The target was a helix-turn-helix transcriptional regulator from Enterobacter, or possibly one domain of it, and the binder was a nanobody. All structures and effects on binding described here were computed, and none was tested by experiment.

Target sequence: MSLVVLTKNNFLRLALHSIYDELDLKENTCVIDTESFSALIDILYEIYTRDLVSFRRVLLLGGDDIGSKILFPLNVISLDSPLTVLKNQMYTGYSLKTVLERIHECRRLVALTDGERLFAQYYSSRNSIKNIARRIGLSEKTVYHQTASAAAKLNLRSGKEFLLFLDREFSNNPGR

Starting nanobody: EVQLVESGGGLVQAGGSLRLSCVASGIGANLNRMAWYRQPPGNERDWVATIAYDLTYYADSVKGRFTVSRDNAKNTLYLQMNSLEPEDTATYYCWDISKEIWGQGTLVTVSS

This is the structural model for those sequences.
Amino acid sequence: MSLVVLTKNNFLRLALHSIYDELDLKENTCVIDTESFSALIDILYEIYTRDLVSFRRVLLLGGDDIGSKILFPLNVISLDSPLTVLKNQMYTGYSLKTVLERIHECRRLVALTDGERLFAQYYSSRNSIKNIARRIGLSEKTVYHQTASAAAKLNLRSGKEFLLFLDREFSNNPGR
Amino acid sequence: EVQLVESGGGLVQAGGSLRLSCVASGIGANLNRMAWYRQPPGNERDWVATIAYDLTYYADSVKGRFTVSRDNAKNTLYLQMNSLEPEDTATYYCWDISKEIWGQGTLVTVSS
């Protein structure tokens, strides 16, 4: 049985391997630290460049990052959890296809209205809020209210977090 | 039930090109998340390419030479293989990521 840990935190990787060796786990396991990735597309890169058939169980770890919140209702285990809680959670998890399905739902903005998705298209194309409001035929104030509504649908804390998610996820910036 | 049928394999000389097809049929068939794998003779199955919605990913060994695409109207997944090398000799399989279903495979032989 093997463990793959997708994280930029080497101490977390070592700790999880130590815990995995200690536990009697029966399945090949992938642990994804959402805090290590600024965008979900970077998680998809790590997953899709591997042999997907070989991994049957996925655990999600994270903190206060956008990834931890937007993946709701999937359970993202807090990185601040006591060791005893983390060890117990190592017996939980999801199938890889369940995690992939949720990530793609988030990226396709399936929870949003058609109007909110149109806003997302304009914002991701680097339009200012003022310019988007003009194109949609709404006031800037109304557009900001729409971002707050979209954020709530995505389990994000604020319209500001929604805008940050769009920028990180759909920006054409190289090297994300 | 969903079925995947590959075709387009055959014998081709090194440097040549070949286009593989994978036709999906049955209730619930779709091509939203699909992959190509290959199994060289006497070796383990290797990942080749993935297409997931608007995203495509390629193994380093085929990047720049192979292109995955699909035609949803025909329920067909394609793998365009250019600049073929003898090391590309394998049975090629399509795989539905969501349903975890394999096709039967199509053999590609690249001669030197």

Residues are numbered sequentially along each chain, without an antibody numbering scheme. The site on the target comprised a largely nonpolar helical stretch (Ile41, Leu44, Tyr45, Tyr48, Thr49), a loop (Asp51, Leu52, Val53) and a highly charged helical stretch (Lys97, Leu100, Glu101, His104, Arg107, Arg108). The nanobody's CDR2 spanned the two helical stretches, CDR1 met the charged one, and CDR3 and the framework reached the loop. Each round applied substitutions to the working design, the best nanobody up to that point.

## Round 1: positions 33 and 98

R33Y+S98Q was predicted to hurt binding. In CDR1, Arg33 had rested against the target's Glu101 and His104, while Ser98 in CDR3 had grazed its Lys97. The variant could not be placed reliably, so its contacts were unknown, although losing a positive charge beside Glu101 may have contributed. The starting nanobody remained the working design.

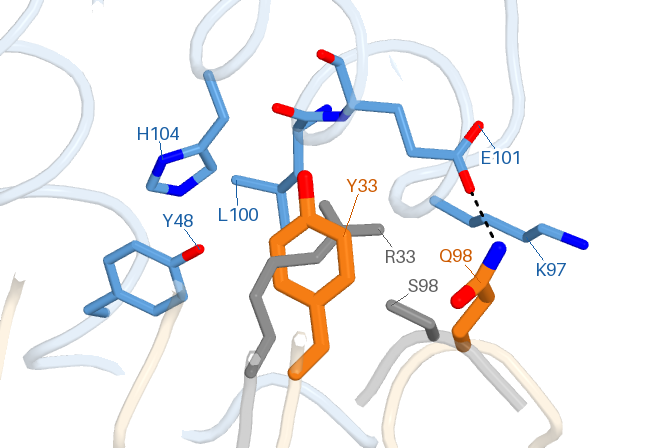
R33Y+S98Q near the target's Lys97, Glu101 and His104, with old side chains in gray, new ones in orange and target residues in blue. Each close-up shows one of several predicted models, with close polar atoms joined by dashes; a bond that most other predictions lack is treated as absent in the text.

## Round 2: positions 53, 55 and 57

Modelled with the target, Y53H+L55T+Y57M appeared a much weaker binder and was discarded. In CDR2, Tyr53 had lain against the target's His104 and Arg108, Tyr57 against its Tyr45 and Tyr48, and Leu55 lightly between the helices. All three side chains shrank, and the loss of surface may explain why no dependable complex emerged.

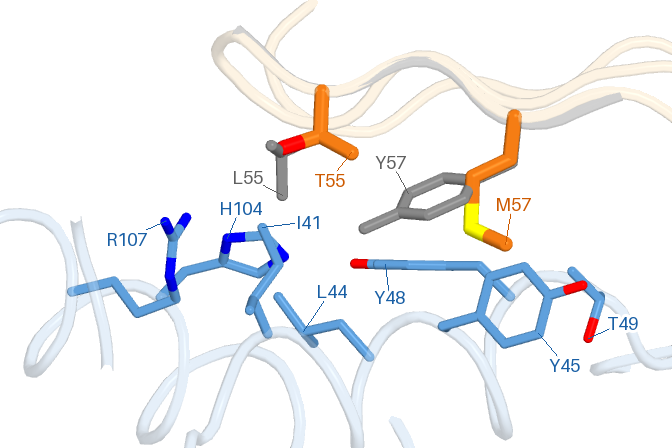
L55T and Y57M, overlaid on the earlier pose, near the target's Ile41, Leu44, Tyr45 and Tyr48.

## Round 3: positions 55 and 57

L55D+Y57L seemed to hurt badly in the prediction and was dropped. Leu55 had brushed the target's Ile41, Leu44, His104 and Arg107. Aspartate might pair with an arginine, but it would also bring charge to nonpolar neighbors, while Leu57 lacked a ring to set against the target's tyrosines. The variant's position on the target was uncertain, leaving both explanations tentative.

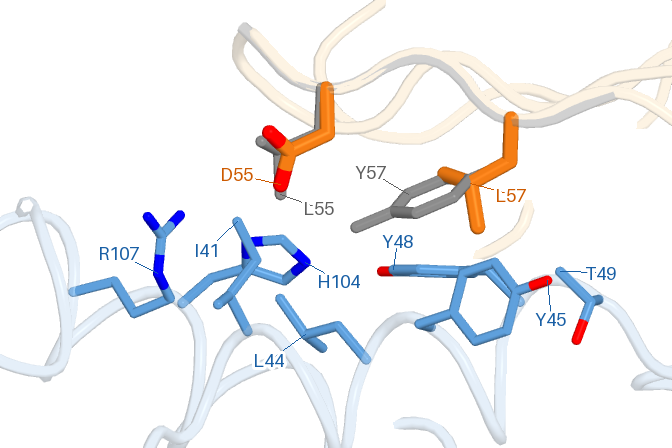
L55D+Y57L, overlaid on the earlier pose, near the target's Leu44, Tyr45, Tyr48 and Arg107.

## Round 4: positions 32, 95 and 98

With N32D+W95Y+S98E, the working design was outperformed in predicted binding, and all three substitutions were carried forward. The contacts did not explain the gain. Position 32 in CDR1 had no consistent partner before or after. In CDR3, Trp95 had pressed against the target's Leu52 and Val53, whereas Tyr95 only skimmed Val53, and Glu98 brought a negative charge close to the target's Glu101.

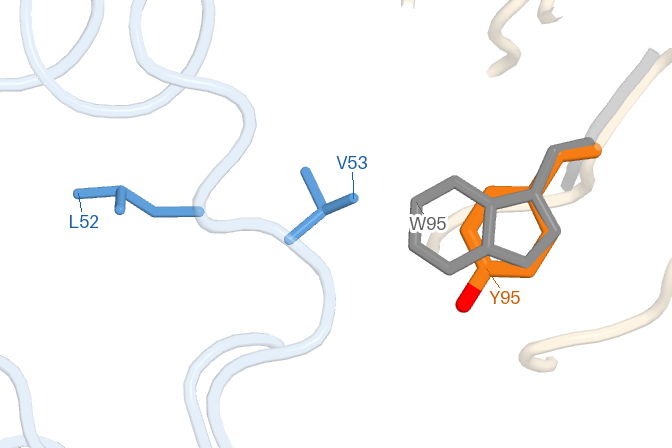
W95Y beside the target's Leu52 and Val53.

## Round 5: positions 33, 50 and 53

R33Y+T50Q+Y53M was predicted to impair binding severely and was set aside. Arg33 had contacted the target's His104, Thr50 in CDR2 its Tyr48, and Tyr53 both His104 and Arg108. No clear binding arrangement survived. The longer glutamine may have crowded Tyr48, and methionine could not reproduce the flat face of Tyr53.

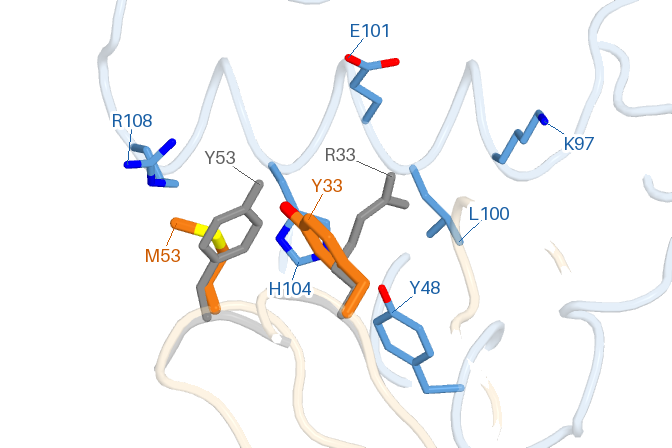
R33Y and Y53M, overlaid on the earlier pose, near the target's Glu101, His104 and Arg108.

## Round 6: positions 55, 98 and 100

The modelled L55I+E98Y+E100D variant looked far weaker and was not kept. It removed the like charge beside the target's Glu101, shortened the nanobody's Glu100 in CDR3, which had just reached the target's Lys97, and moved the branch of residue 55 nearer the backbone. The replaced residues had made only light or seemingly unfavorable contacts, and the variant had no reliable placement, so the large loss went unexplained.

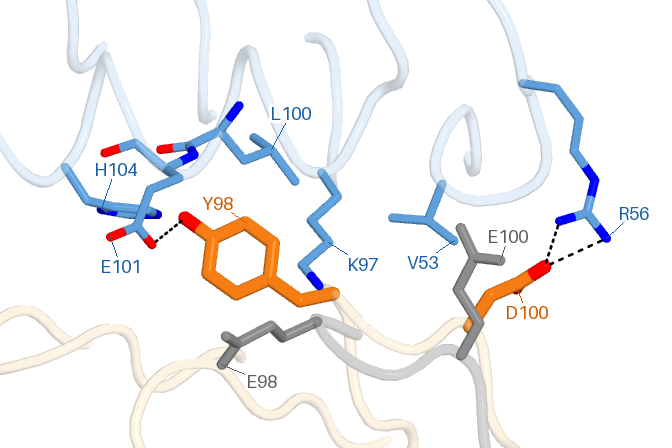
E98Y and E100D near the target's Arg56, Lys97 and Glu101.

## Round 7: positions 50 and 55

T50I+L55G seemed strongly harmful to computed binding, and the working design stood. Isoleucine added bulk where Thr50 had met the target's Tyr48, and glycine removed the side chain that had reached toward its Ile41 and Arg107. Crowding, an unfilled space or a more flexible CDR2 could each account for the poorly defined complex.

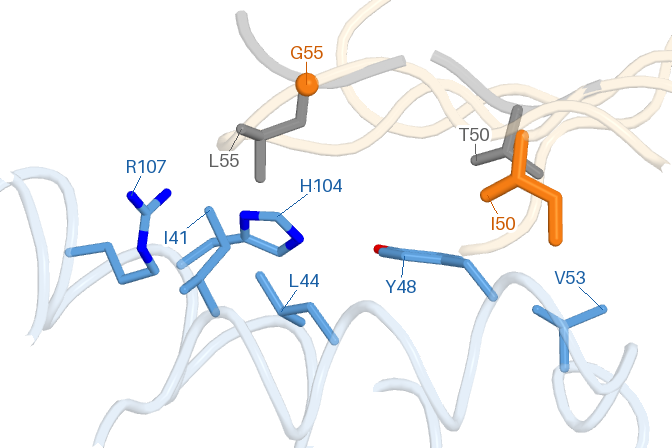
T50I+L55G, overlaid on the earlier pose, near the target's Ile41, Tyr48 and Arg107.

## Round 8: positions 52 and 53

Against A52G+Y53I, the working design remained by far the better predicted binder. The methyl group of Ala52 in CDR2 had touched the target's Tyr48, and glycine removed it. Isoleucine kept position 53 nonpolar but gave up the ring that had met His104 and Arg108. The variant found no convincing seat, perhaps because CDR2 lost contact with both helices at once.

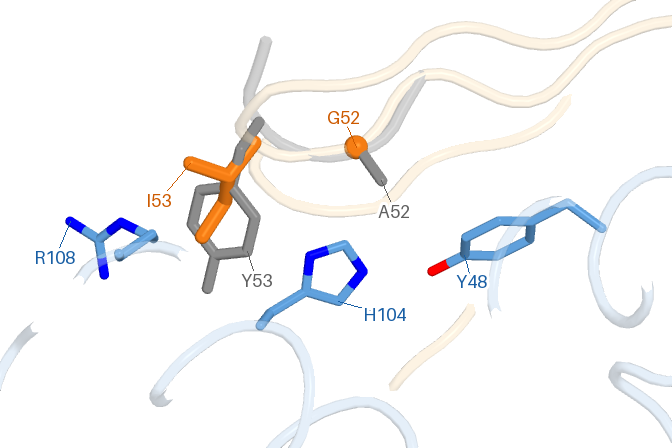
A52G+Y53I, overlaid on the earlier pose, near the target's Tyr48, His104 and Arg108.

## Round 9: positions 33, 50 and 95

R33E+T50R+Y95F was expected to weaken binding greatly and was rejected. It reversed the charge of a residue touching the target's His104, placed a long cation where compact Thr50 had met Tyr48, and removed a hydroxyl near Val53. The complex could not be modelled with confidence. The first two changes were chemically more drastic, but their effects could not be separated.

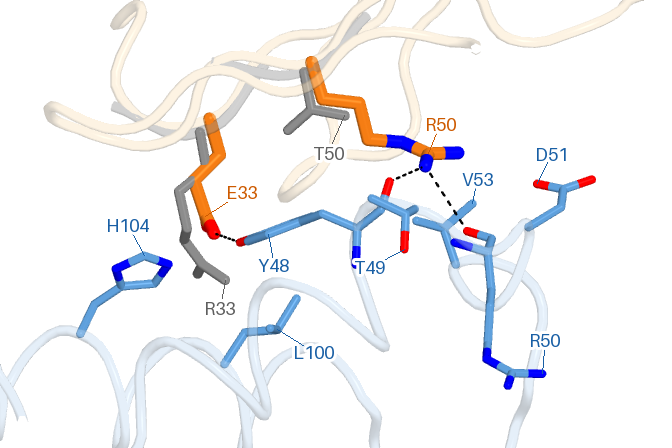
R33E and T50R near the target's Tyr48, Asp51 and His104.

## Round 10: positions 57 and 98

In the modelled complex, Y57F+E98S appeared a stronger binder and became the working design. Phe57 retained the contacts with the target's Tyr45 and Tyr48 and added Leu44, suggesting that a ring without a hydroxyl suited this nonpolar patch. Ser98 removed the like charge near the target's Glu101 and formed a backbone hydrogen bond with Lys97. Either substitution could have supplied the gain.

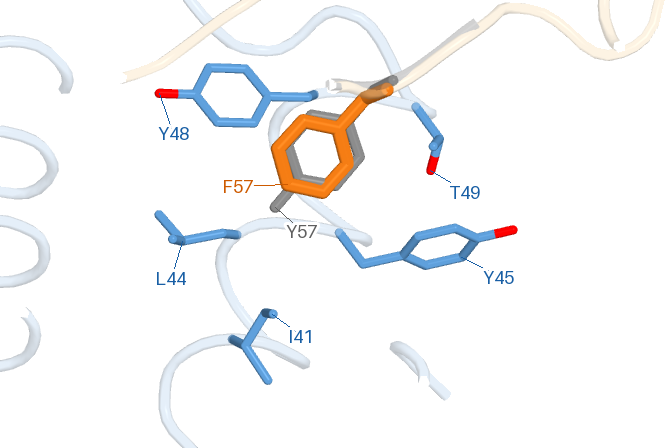
Y57F among the target's Ile41, Leu44, Tyr45 and Tyr48.

## Round 11: positions 53 and 98

Y53D+S98R seemed to hurt predicted binding and was not adopted, despite attractive new contacts. Asp53 made a hydrogen bond to the target's His104 and a salt bridge with Arg108. Arg98 kept the backbone bond to Lys97 and paired with Glu101. However, the nanobody's Arg33 lost its packing with Glu101 and lay near the like-charged Arg108. Ion pairs must compete with water, and these may not have repaid that disturbance and the lost ring.

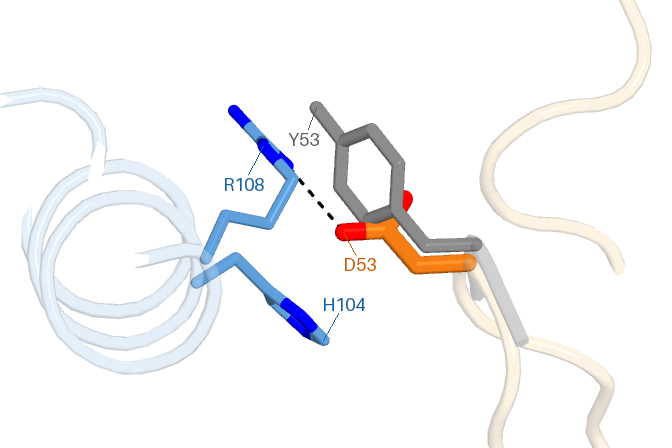
Y53D beside the target's His104 and Arg108.

## Round 12: positions 33 and 98

With R33M+S98E, the working design was surpassed in computed binding, and both substitutions were retained. Arg33 had touched the target's His104 and formed a salt bridge with Glu101. Met33 instead nestled against Leu100 and His104, and the nanobody's Leu55 gained firmer contact with Arg107. Glu98 gave up the bond to Lys97 and again faced Glu101. Better nonpolar packing plausibly outweighed the poorer charge pairing, though neither substitution was tried alone.

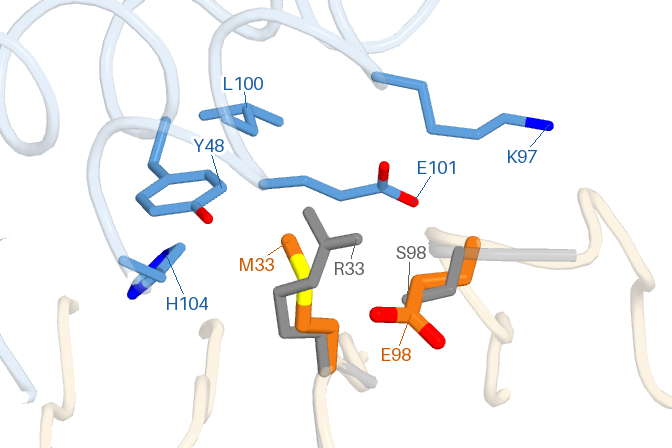
R33M+S98E near the target's Lys97, Leu100, Glu101 and His104.

## Round 13: positions 55 and 57

L55F+F57L was predicted to damage binding heavily and was abandoned. Leu55 had contacted the target's Ile41 and Arg107, but Phe55 met His104 instead. Phe57 had covered Ile41, Leu44, Tyr45 and Tyr48, of which Leu57 kept only Tyr45. The framework's Tyr37 lost its hydrogen bond to the target's Asp51, and Trp47 lost contact there too. New contacts from the nanobody's Ala52 and Ile97 apparently did not compensate, suggesting that the ring's location mattered.

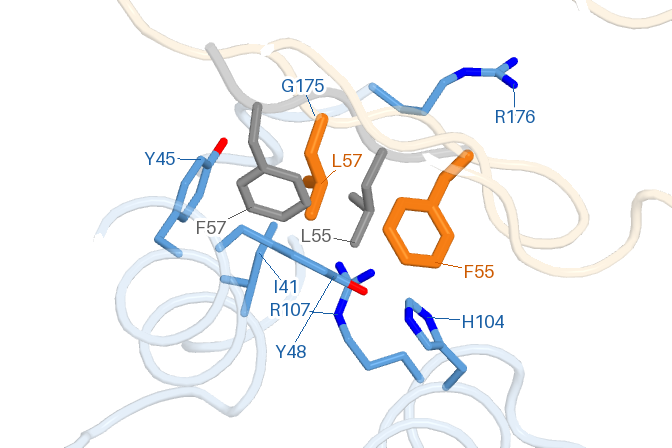
L55F+F57L near the target's Ile41, Tyr45, Tyr48, His104 and Arg107.

## Round 14: positions 54, 98 and 100

The D54R+E98S+E100L variant was modelled as a much weaker binder and went no further. Position 54 in CDR2 had no lasting target contact in either form. Ser98 left the like charge of the target's Glu101 and lay against Lys97, while the new leucine traded a light touch on Lys97 for glancing contacts with Val53 and Arg56. The nanobody's Leu55 also lost the target's Ile41, but these small changes hardly explained so large a decline.

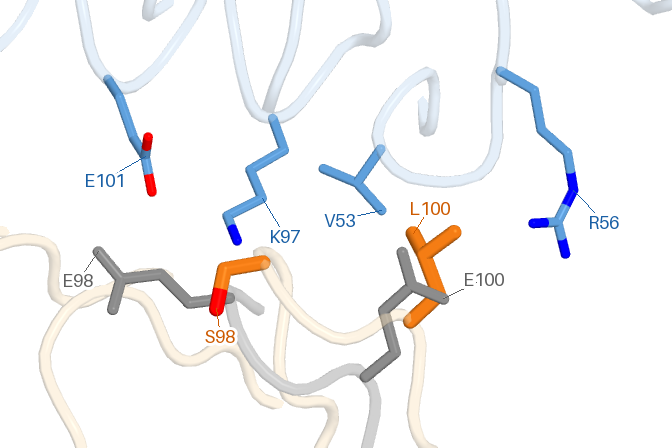
E98S and E100L near the target's Val53, Arg56, Lys97 and Glu101.

## Round 15: positions 53, 55 and 95

Y53G+L55V+Y95Q seemed very costly to predicted binding and was discarded. Glycine erased the ring beside the target's His104 and Arg108, valine shortened the side chain between Ile41 and Arg107, and glutamine replaced a ring lightly touching Val53. No trustworthy complex was obtained, probably reflecting the combined loss of packing surface.

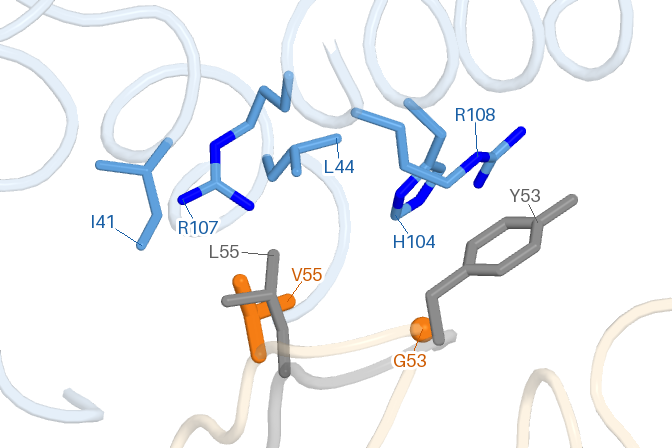
Y53G and L55V near the target's Ile41, His104, Arg107 and Arg108.

## Round 16: positions 53 and 57

Against Y53N+F57Y, the working design kept a wide predicted lead and stayed in place. The nanobody shifted on the target. Asn53 held neither His104 nor Arg108, Tyr57 retained only Tyr45, and the framework's Tyr37 and Trp47 lost their contacts with Asp51. Tyr57 had supported a stable placement in earlier designs, so the loss of Tyr53 was the likelier cause, though this was not isolated.

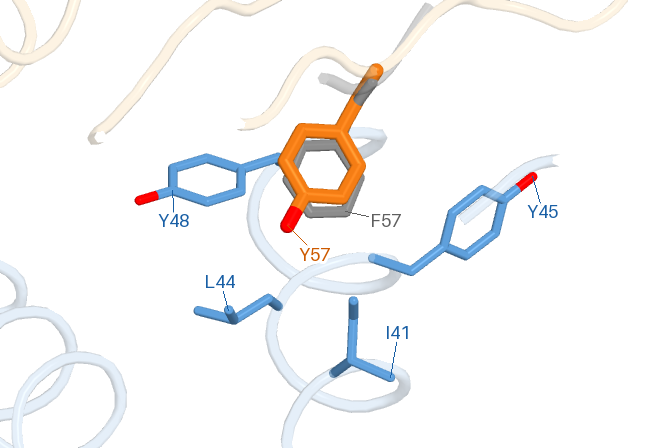
F57Y near the target's Ile41, Leu44, Tyr45 and Tyr48.

## Round 17: positions 52, 98 and 100

A52V+E98K+E100D was predicted to reduce binding and was not carried forward. Val52 turned light contacts with the target's Tyr48 and His104 into firmer ones, Lys98 replaced a like charge and lay against Glu101, and Asp100 exchanged a brush with Lys97 for a salt bridge with Arg56. Each change looked favorable locally, so the contacts did not account for the result.

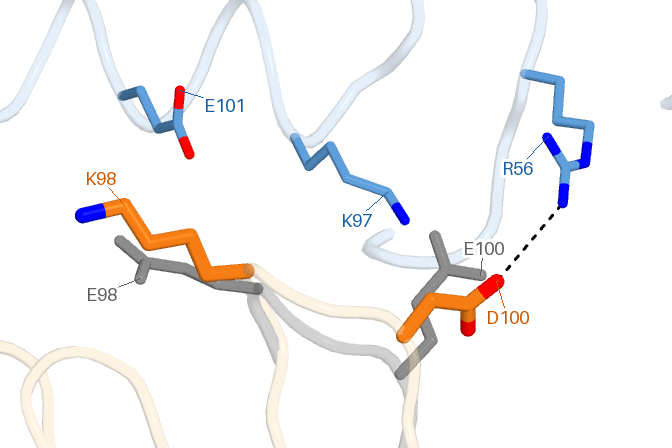
E98K and E100D near the target's Arg56, Lys97 and Glu101.

## The resulting design

The best design came from round 12 and differed from the start by N32D+R33M+Y57F+W95Y+S98E. Its predicted binding was far better than that of the starting nanobody, and its interface was modelled with confidence.

Final nanobody: EVQLVESGGGLVQAGGSLRLSCVASGIGANLDMMAWYRQPPGNERDWVATIAYDLTFYADSVKGRFTVSRDNAKNTLYLQMNSLEPEDTATYYCYDIEKEIWGQGTLVTVSS

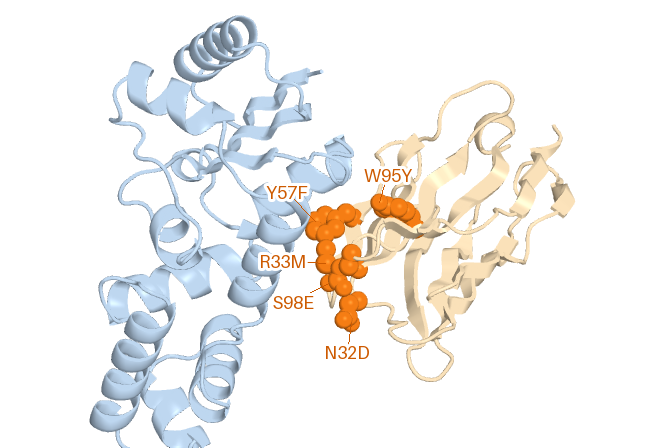
The final complex, with the target in pale blue, the nanobody in pale orange and the substituted side chains as orange spheres.

Because substitutions always came in groups, the preferences at single positions were inferences. The predictions favored a CDR2 that packed across both helical stretches, with phenylalanine at 57 over the target's Ile41, Leu44, Tyr45 and Tyr48, leucine at 55 between Ile41 and Arg107, tyrosine at 53 against His104 and Arg108, and compact residues at 50 and 52 beside Tyr48. In CDR1 they favored a flexible, nonpolar methionine at 33 against the target's Leu100 and His104. The framework's Tyr37 and Trp47, never varied, held the target's Asp51, and the nanobody's Ile97 lay against Val53. Position 98 showed no clear preference, since both serine and glutamate appeared in improved designs.

The predictions argued against replacing Tyr53 or Leu55, removing the ring at 57 or enlarging Thr50, as every variant that did so fared worse. They also argued against trading packing for ion pairs: although the site was rich in charge, both variants that introduced a salt bridge were predicted to bind less well.